# Covering the strand and helices of a CopG family protein

The surface covered by this 94-residue minibinder had two parts: an exposed β-strand carrying both charged and hydrophobic side chains, and a largely nonpolar patch on the helices beside it. It belongs to an archaeal ribbon-helix-helix protein of the CopG family.

Target sequence: MTTDSERVTIRIPKDRLDVLQHMVETGQFPNISDAIRAAIDSFIDTQFTPDHIKKLTLELPKLHHVSLEELVHSGDAISVDEAVRNAVREYVKLRLQKATESQENK

Starting binder: DNDDGKPELYIEIKDNKVTYEEKTKKEVDKIIKEDKEELFISFEVSEKGKISGIVVYDGGEPDPRDMTPDLFKSKKEAKEFLIKFAKFFLKLLQ

Here is the predicted structure of the unmutated complex.
Amino acid sequence: MTTDSERVTIRIPKDRLDVLQHMVETGQFPNISDAIRAAIDSFIDTQFTPDHIKKLTLELPKLHHVSLEELVHSGDAISVDEAVRNAVREYVKLRLQKATESQENK
Amino acid sequence: DNDDGKPELYIEIKDNKVTYEEKTKKEVDKIIKEDKEELFISFEVSEKGKISGIVVYDGGEPDPRDMTPDLFKSKKEAKEFLIKFAKFFLKLLQ
């Protein structure tokens, strides 16, 4: 090193490698170095995601996605994202209402 | 050959904990050579706090790209970030 750089080394025990090896084996990353870079990027991102928002990724059957798009085109929803948020809101509301009714039964 | 005893940061993930200490380059190189069943990941940290140069000691290629442009202003800040990253990484690997 020609510029006062310092090496920093992290030792990872073999029994912790399975997650990284799986990511590479499934093609998520071409190698462990790219997986580490992505982990650092993810860590940086956790410092800036607002506390009140949680992101999630979900898979929908194609027919459900098509139906959501139809609702957007018909003007029932502004976007697919909003339609999903509304559906989740109604589901949570329904489940909480059922729990309250169960406790109020004689 | 460069065995002046200048310490470098060595971080270890073991037993669901992160520990760190300063070791000489010679000590770290010996550990890497002797414990070949473990994974060792090395970074280069500049005086301005730039983290780059990932080397994975399992035969992978080094990646010289800057990973943290303009995030840190000193080597000390970057080293503290790497310790925190190791703790995050431990949780990610569970």
């Amino acid at each position: 090193m020609t510029t006062d750089s310092e090496r920093v080394t992290i030792r990872i025990p073999k029994d912790r490698l399975d997650v990284l090896q799986h990511m590479v084996e499934t093609g998520q990353f071409p190698n462990i170095s790219d997986a580490i870079r992505a982990a650092i990027d993810s860590f940086i991102d956790t410092q800036f995601t607002p506390d009140h928002i949680k992101k999630l990724t979900l898979e929908l059957p194609k027919l459900h996605h098509v139906s959501l798009e139809e609702l957007v085109h018909s003007g029932d929803a502004i976007s697919v994202d909003e339609a999903v948020r509304n559906a989740v809101r109604e589901y949570v509301k329904l489940r909480l209402q059922k729990a309250t009714e169960s406790q109020e039964n004689k | 050959d460069n065995d002046d005893g200048k310490p470098e940061l060595y971080i270890e993930i073991k037993d669901n904990k992160v520990t760190y200490e300063e070791k000489t380059k010679k000590e770290v190189d010996k550990i890497i050579k002797e414990d070949k069943e473990e994974l060792f990941i090395s970074f280069e940290v500049s005086e301005k706090g730039k983290i780059s140069g990932i080397v994975v000691y399992d035969g992978g290629e080094p990646d010289p790209r800057d990973m943290t442009p303009d995030l840190f202003k000193s080597k000390k800040e970057a080293k503290e970030f790497l310790i925190k990253f190791a703790k995050f990484f431990l949780k990610l690997l569970q």

Every structure here is a model, and each gain, loss or tie was estimated by computation, not measured.

At the start, binder strands around Ile11 and Ile41 flanked the target strand through backbone hydrogen bonds, while the binder's C-terminal helix lay against the target helices. Each mutant was made from the best design so far, the incumbent, and compared with it. Edits always came in groups, so individual contributions can only be inferred.

## The paired strands and nearby loops

The first mutant combined Glu8 to Tyr, Glu44 to Gly and Met67 to Tyr, and was predicted to be neutral. Position 8 lost its salt bridge to target Arg7, while Tyr67 added a hydrogen bond to target Asp41, possibly an even trade.

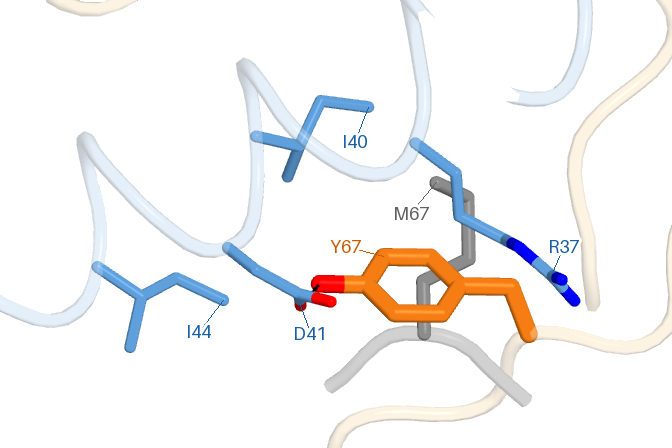
Met67 to Tyr, with the old side chain in gray, the new one in orange, and target Arg37, Ile40, Asp41 and Ile44 in blue. Each close-up shows one of several predicted models, with close polar atoms joined by dashes; only those that persist from model to model count as bonds in the text.

With Glu8 to Arg, Leu39 to Met and Phe81 to Trp, predicted affinity held steady. Met39 kept the backbone bond to target Ile12 but shifted side-chain contact from there to Ile32, and Trp81 let go of target Ile40. The salt bridge from position 8 again seemed dispensable.

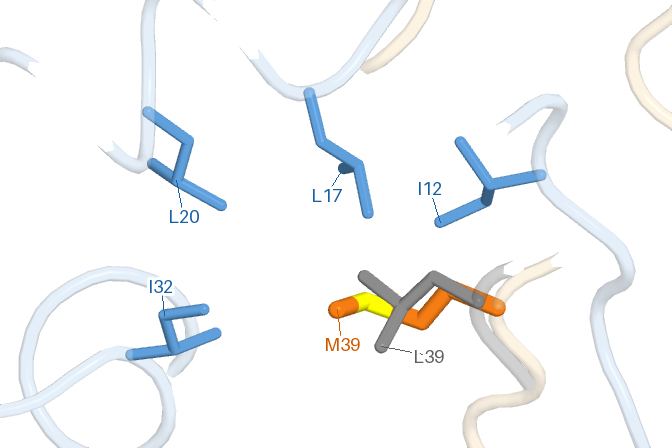
Leu39 to Met among target Ile12, Leu17, Leu20 and Ile32.

Leu9 to Met and Glu37 to Asp made no clear difference in silico. Met9 reproduced leucine's backbone bonds and its contact with target Val8, and either acid at 37 only grazed target Lys14. The starting design remained the incumbent.

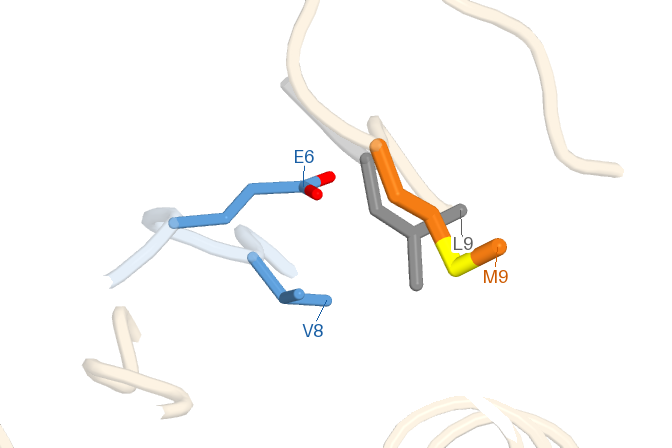
Leu9 to Met beside target Glu6 and Val8.

## Around target Ser33 and Arg37

A mutant carrying Asp1 to Ser, Ile54 to Leu and Asp58 to Glu outperformed the start in silico. Leu54 rested against target Arg37, which isoleucine had hardly reached, and binder Leu39 gained contact with target Ile32 and Ile36. Positions 1 and 58 made little or no contact, so closer packing is a plausible explanation. All three edits were carried forward.

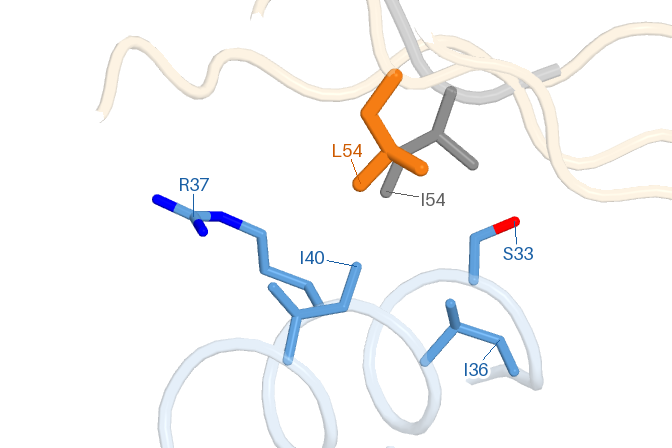
Ile54 to Leu facing target Ser33, Ile36, Arg37 and Ile40.

After Asp35 to Ala and Arg65 to Leu, predicted affinity rose, giving a new incumbent. The edits removed salt bridges to target Arg11 and Asp34, respectively, while Leu65 stayed against target Ser33. Those losses do not explain the gain, though new contacts elsewhere, including binder Phe43 with target Ile10, may have contributed.

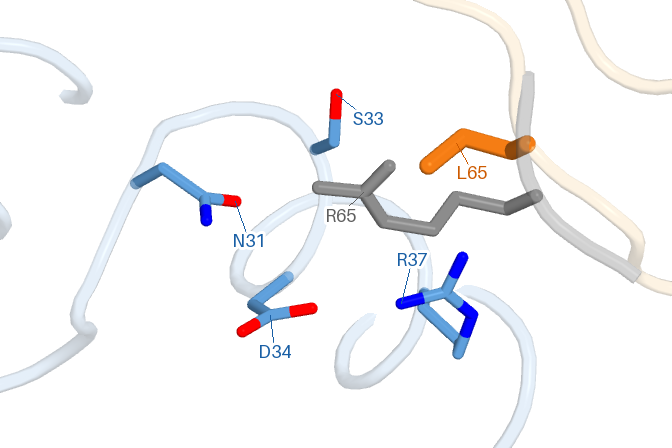
Arg65 to Leu near target Asn31, Ser33, Asp34 and Arg37.

## The hydrophobic patch and its rim

Asn16 to Phe, Phe88 to Val and Phe89 to Asn were together predicted to be strongly deleterious. Phe89 had nestled among target Ile12, Leu20 and Ala39, and the small, polar asparagine probably left that greasy space unfilled. Val88 also lost contact with target Ser42, and Phe16 gave up the hydrogen bond to target Arg16, so the cost may have been shared.

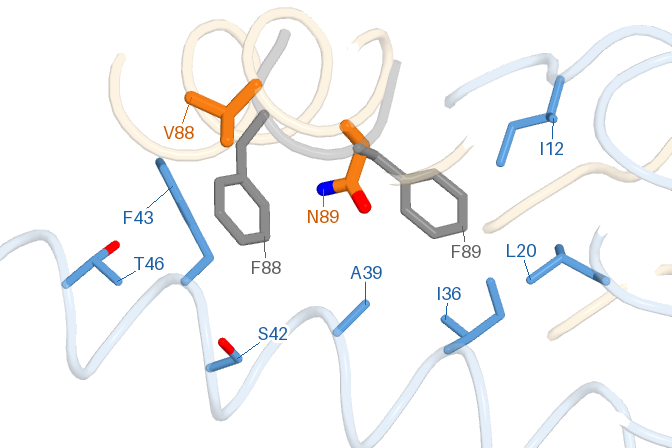
Phe89 to Asn and Phe88 to Val, with target residues including Ile12, Leu20, Ala39 and Phe43.

For Ala35 to Tyr with Glu47 to Asp, the predicted effect was neutral. Tyr35 reached target Arg11, and Asp47 formed a backbone bond with target Asp4. That also brought negative charges together, perhaps cancelling any benefit.

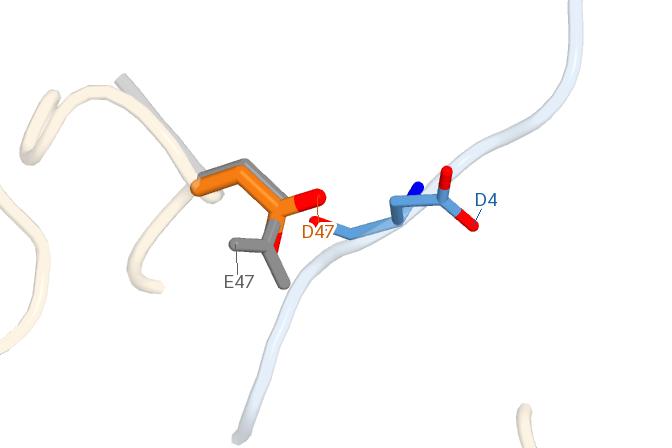
Glu47 to Asp next to target Asp4.

Pairing Leu39 to Tyr with Leu71 to Ile was computed to be unfavorable. Tyr39 retained leucine's contacts and added target Ile32, whereas Ile71 held on to target Phe48 but lost Ile44. Either that loss or a bulky, polar-tipped ring in an aliphatic pocket could have been responsible.

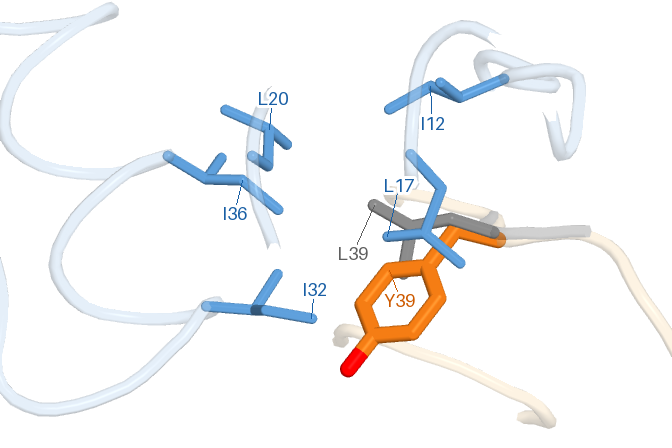
Leu39 to Tyr amid target Ile12, Leu17, Leu20, Ile32 and Ile36.

The mutant with Glu38 to Asp, Glu61 to Lys and Met67 to Lys underperformed in silico. Asp38 preserved the salt bridge to target Arg11, and position 61 stayed off the interface. Lys67 abandoned methionine's contact with target Ile40. Since tyrosine had been tolerated there, this spot may prefer an uncharged, mostly nonpolar partner.

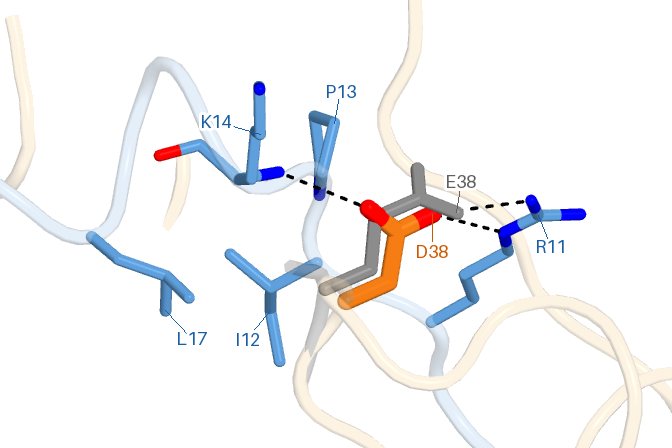
Glu38 to Asp alongside target Arg11, Pro13 and Lys14.

Phe40 to Ile, Asp66 to Gln and Leu93 to Thr left predicted affinity about level. Binder Ile40 no longer reached target Thr9, and Thr93 kept target Val19 but lost Leu20. A new backbone hydrogen bond between Thr93 and target Arg16 may have helped compensate.

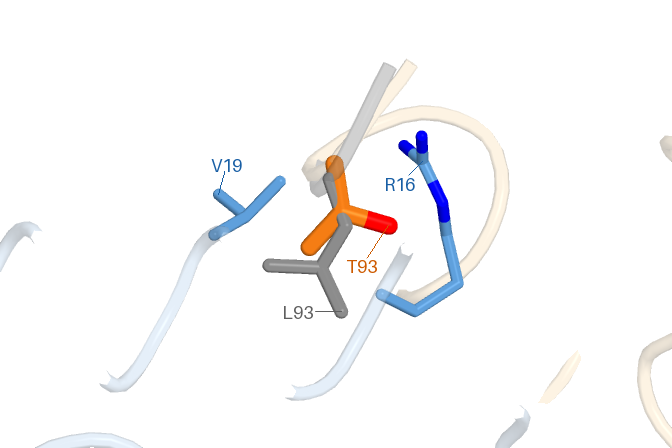
Leu93 to Thr by target Arg16 and Val19, with the old binder overlaid on the new pose.

When Ile13 to Asn, Phe85 to Trp and Phe89 to Val were combined, predicted affinity fell sharply. Asn13 lost the backbone bond to target Arg11 and close contact with Ile10 and Pro13, while Val89 made no lasting contact at all. Trp85 kept most of phenylalanine's neighbors, which points toward a loosened strand and an underfilled pocket as likelier causes.

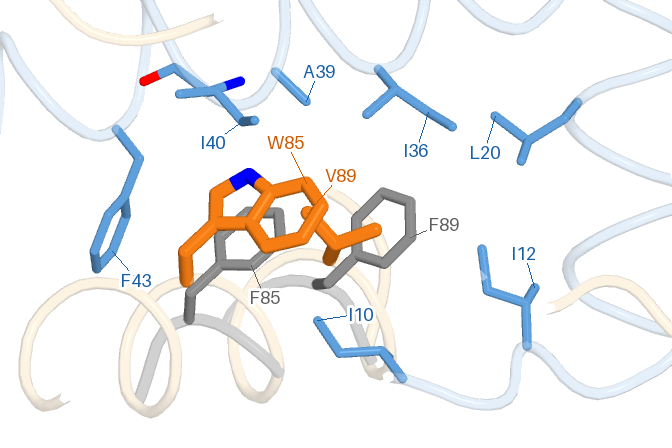
Phe85 to Trp and Phe89 to Val, with target residues including Ile10, Ile12, Leu20 and Ile40.

Phe43 to Val, Phe89 to Met and Leu93 to Arg were predicted to be neutral as a set. Binder Val43 kept only its backbone bond to target Val8, and Arg93 merely brushed the surface, losses that make the tie hard to explain. Met89 still touched target Leu20, suggesting that a long nonpolar side chain could stand in for the ring.

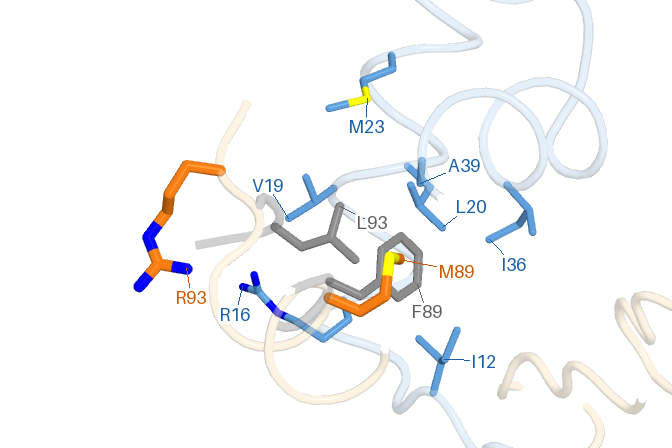
Phe89 to Met and Leu93 to Arg near target Ile12, Val19, Leu20 and Met23.

## Along target Arg7 and Arg11

The computed effect of Ser42 to Glu with Glu58 to Leu was negligible. Glu42 formed a salt bridge with target Arg7, and position 58 moved from target Ile32 to Leu17. Meanwhile, binder Glu12 lost its bridge to target Arg11, possibly offsetting the new one.

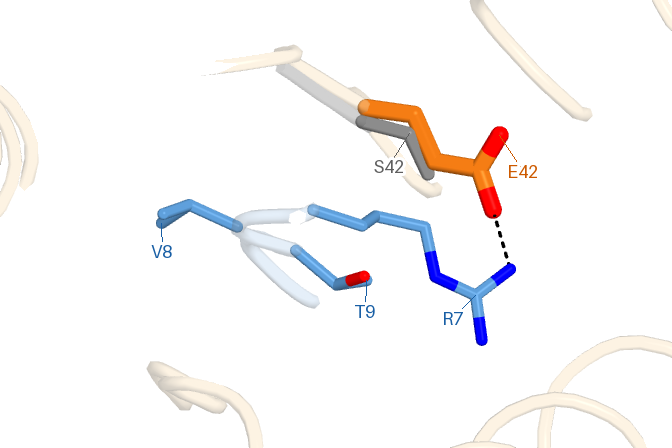
Ser42 to Glu beside target Arg7, Val8 and Thr9.

Tyr10 to Leu, Glu38 to Tyr and Phe88 to Tyr had a negative predicted effect. Target Arg11 lost both its hydrogen bond from Tyr10 and its salt bridge from Glu38. Tyr38 lay along that arginine and Tyr88 hydrogen-bonded to target Ser42, but these contacts apparently did not make up the difference.

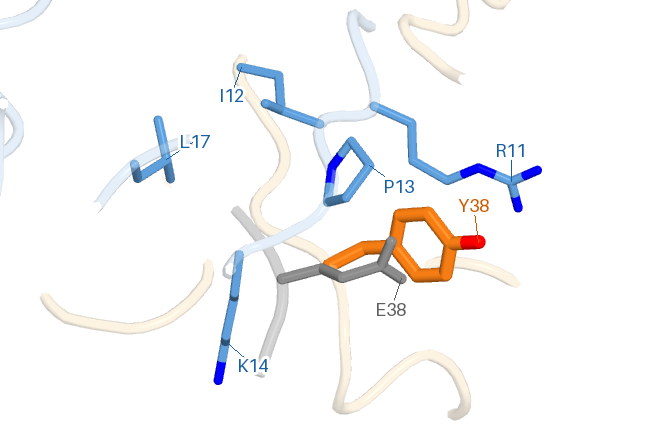
Glu38 to Tyr with target Arg11, Ile12 and Pro13.

Asn16 to Ala together with Glu38 to Lys was computed to be unfavorable. Both positions disengaged, dropping the hydrogen bond to target Arg16 and the salt bridge to target Arg11. Binder Tyr10 and Glu12 lost their polar links to Arg11 as well. A lysine would be expected to repel that arginine.

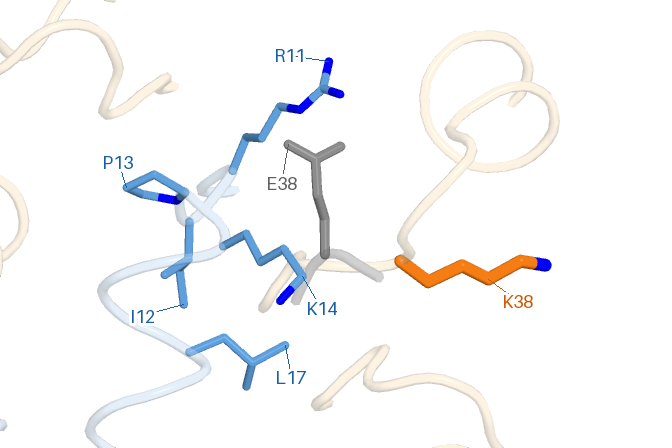
Glu38 to Lys near target Arg11, Pro13 and Lys14.

With Lys25 to Gln, Glu44 to Pro and Pro69 to Ala, the mutant roughly matched the incumbent in silico. Pro44 lost the hydrogen bond to target Ser5, and Ala69 drew back from target Ile44. Gln25 settled against target Arg7 and nearby hydrogen bonds rearranged, perhaps restoring the balance.

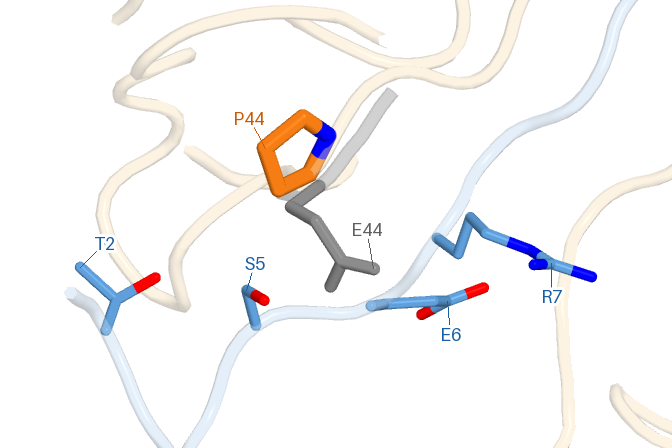
Glu44 to Pro by target Thr2, Ser5, Glu6 and Arg7.

## Target Ile12 and Ile44

Ile31 to Leu, Pro69 to Ile and Phe89 to Leu were predicted to be beneficial, and all were kept. Leu31 remained peripheral, Ile69 maintained contact with target Ile44, and Leu89 retained target Ile12 while losing Leu20 and Ala39. These contacts alone do not explain the improvement. New backbone hydrogen bonds, from binder Asp66 to target Arg37 and binder Leu90 to target Arg16, hint at a better overall fit.

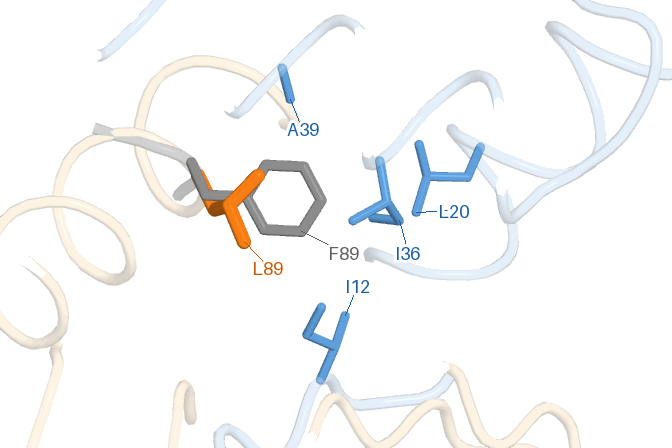
Phe89 to Leu among target Ile12, Leu20, Ile36 and Ala39.

## The whole interface

That last mutant was the best overall, and it far outperformed the start in silico. Its accumulated edits gave it Ser1, Leu31, Ala35, Leu54, Glu58, Leu65, Ile69 and Leu89.

Final binder: SNDDGKPELYIEIKDNKVTYEEKTKKEVDKLIKEAKEELFISFEVSEKGKISGLVVYEGGEPDPLDMTIDLFKSKKEAKEFLIKFAKFLLKLLQ

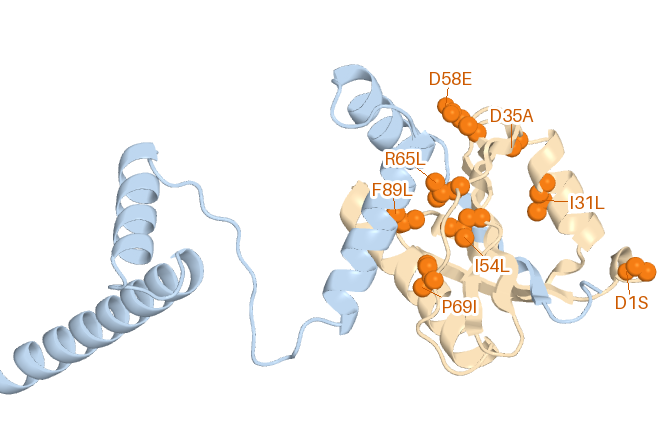
The final complex, with the target in pale blue, the binder in pale orange, and side chains that differ from the start as orange spheres.

The predictions favored a binder that paired with both edges of the target strand, through the backbones of positions 9, 11 and 13 on one side and 39, 41, 43 and 45 on the other. They also favored polar partners for the target's arginines: Tyr10 and Glu38 for Arg11, and perhaps Asn16 for Arg16. Every mutant that replaced Glu38 underperformed in silico, even with aspartate, although each carried other edits.

Over the hydrophobic patch, the preferred design had phenylalanine at binder positions 85 and 88, methionine at 67, and leucine at 39, 71 and 89. Position 89 appeared to need nonpolar reach but no ring, with methionine tolerated and both asparagine and valine belonging to the largest predicted losses. Other choices to avoid, with the same caution about grouped edits, were asparagine at 13, tyrosine at 39, lysine at 67 and isoleucine at 71. Side chains at 8, 44 and 93 were more forgiving, and salt bridges from 35 and 65 could be given up while predicted affinity rose.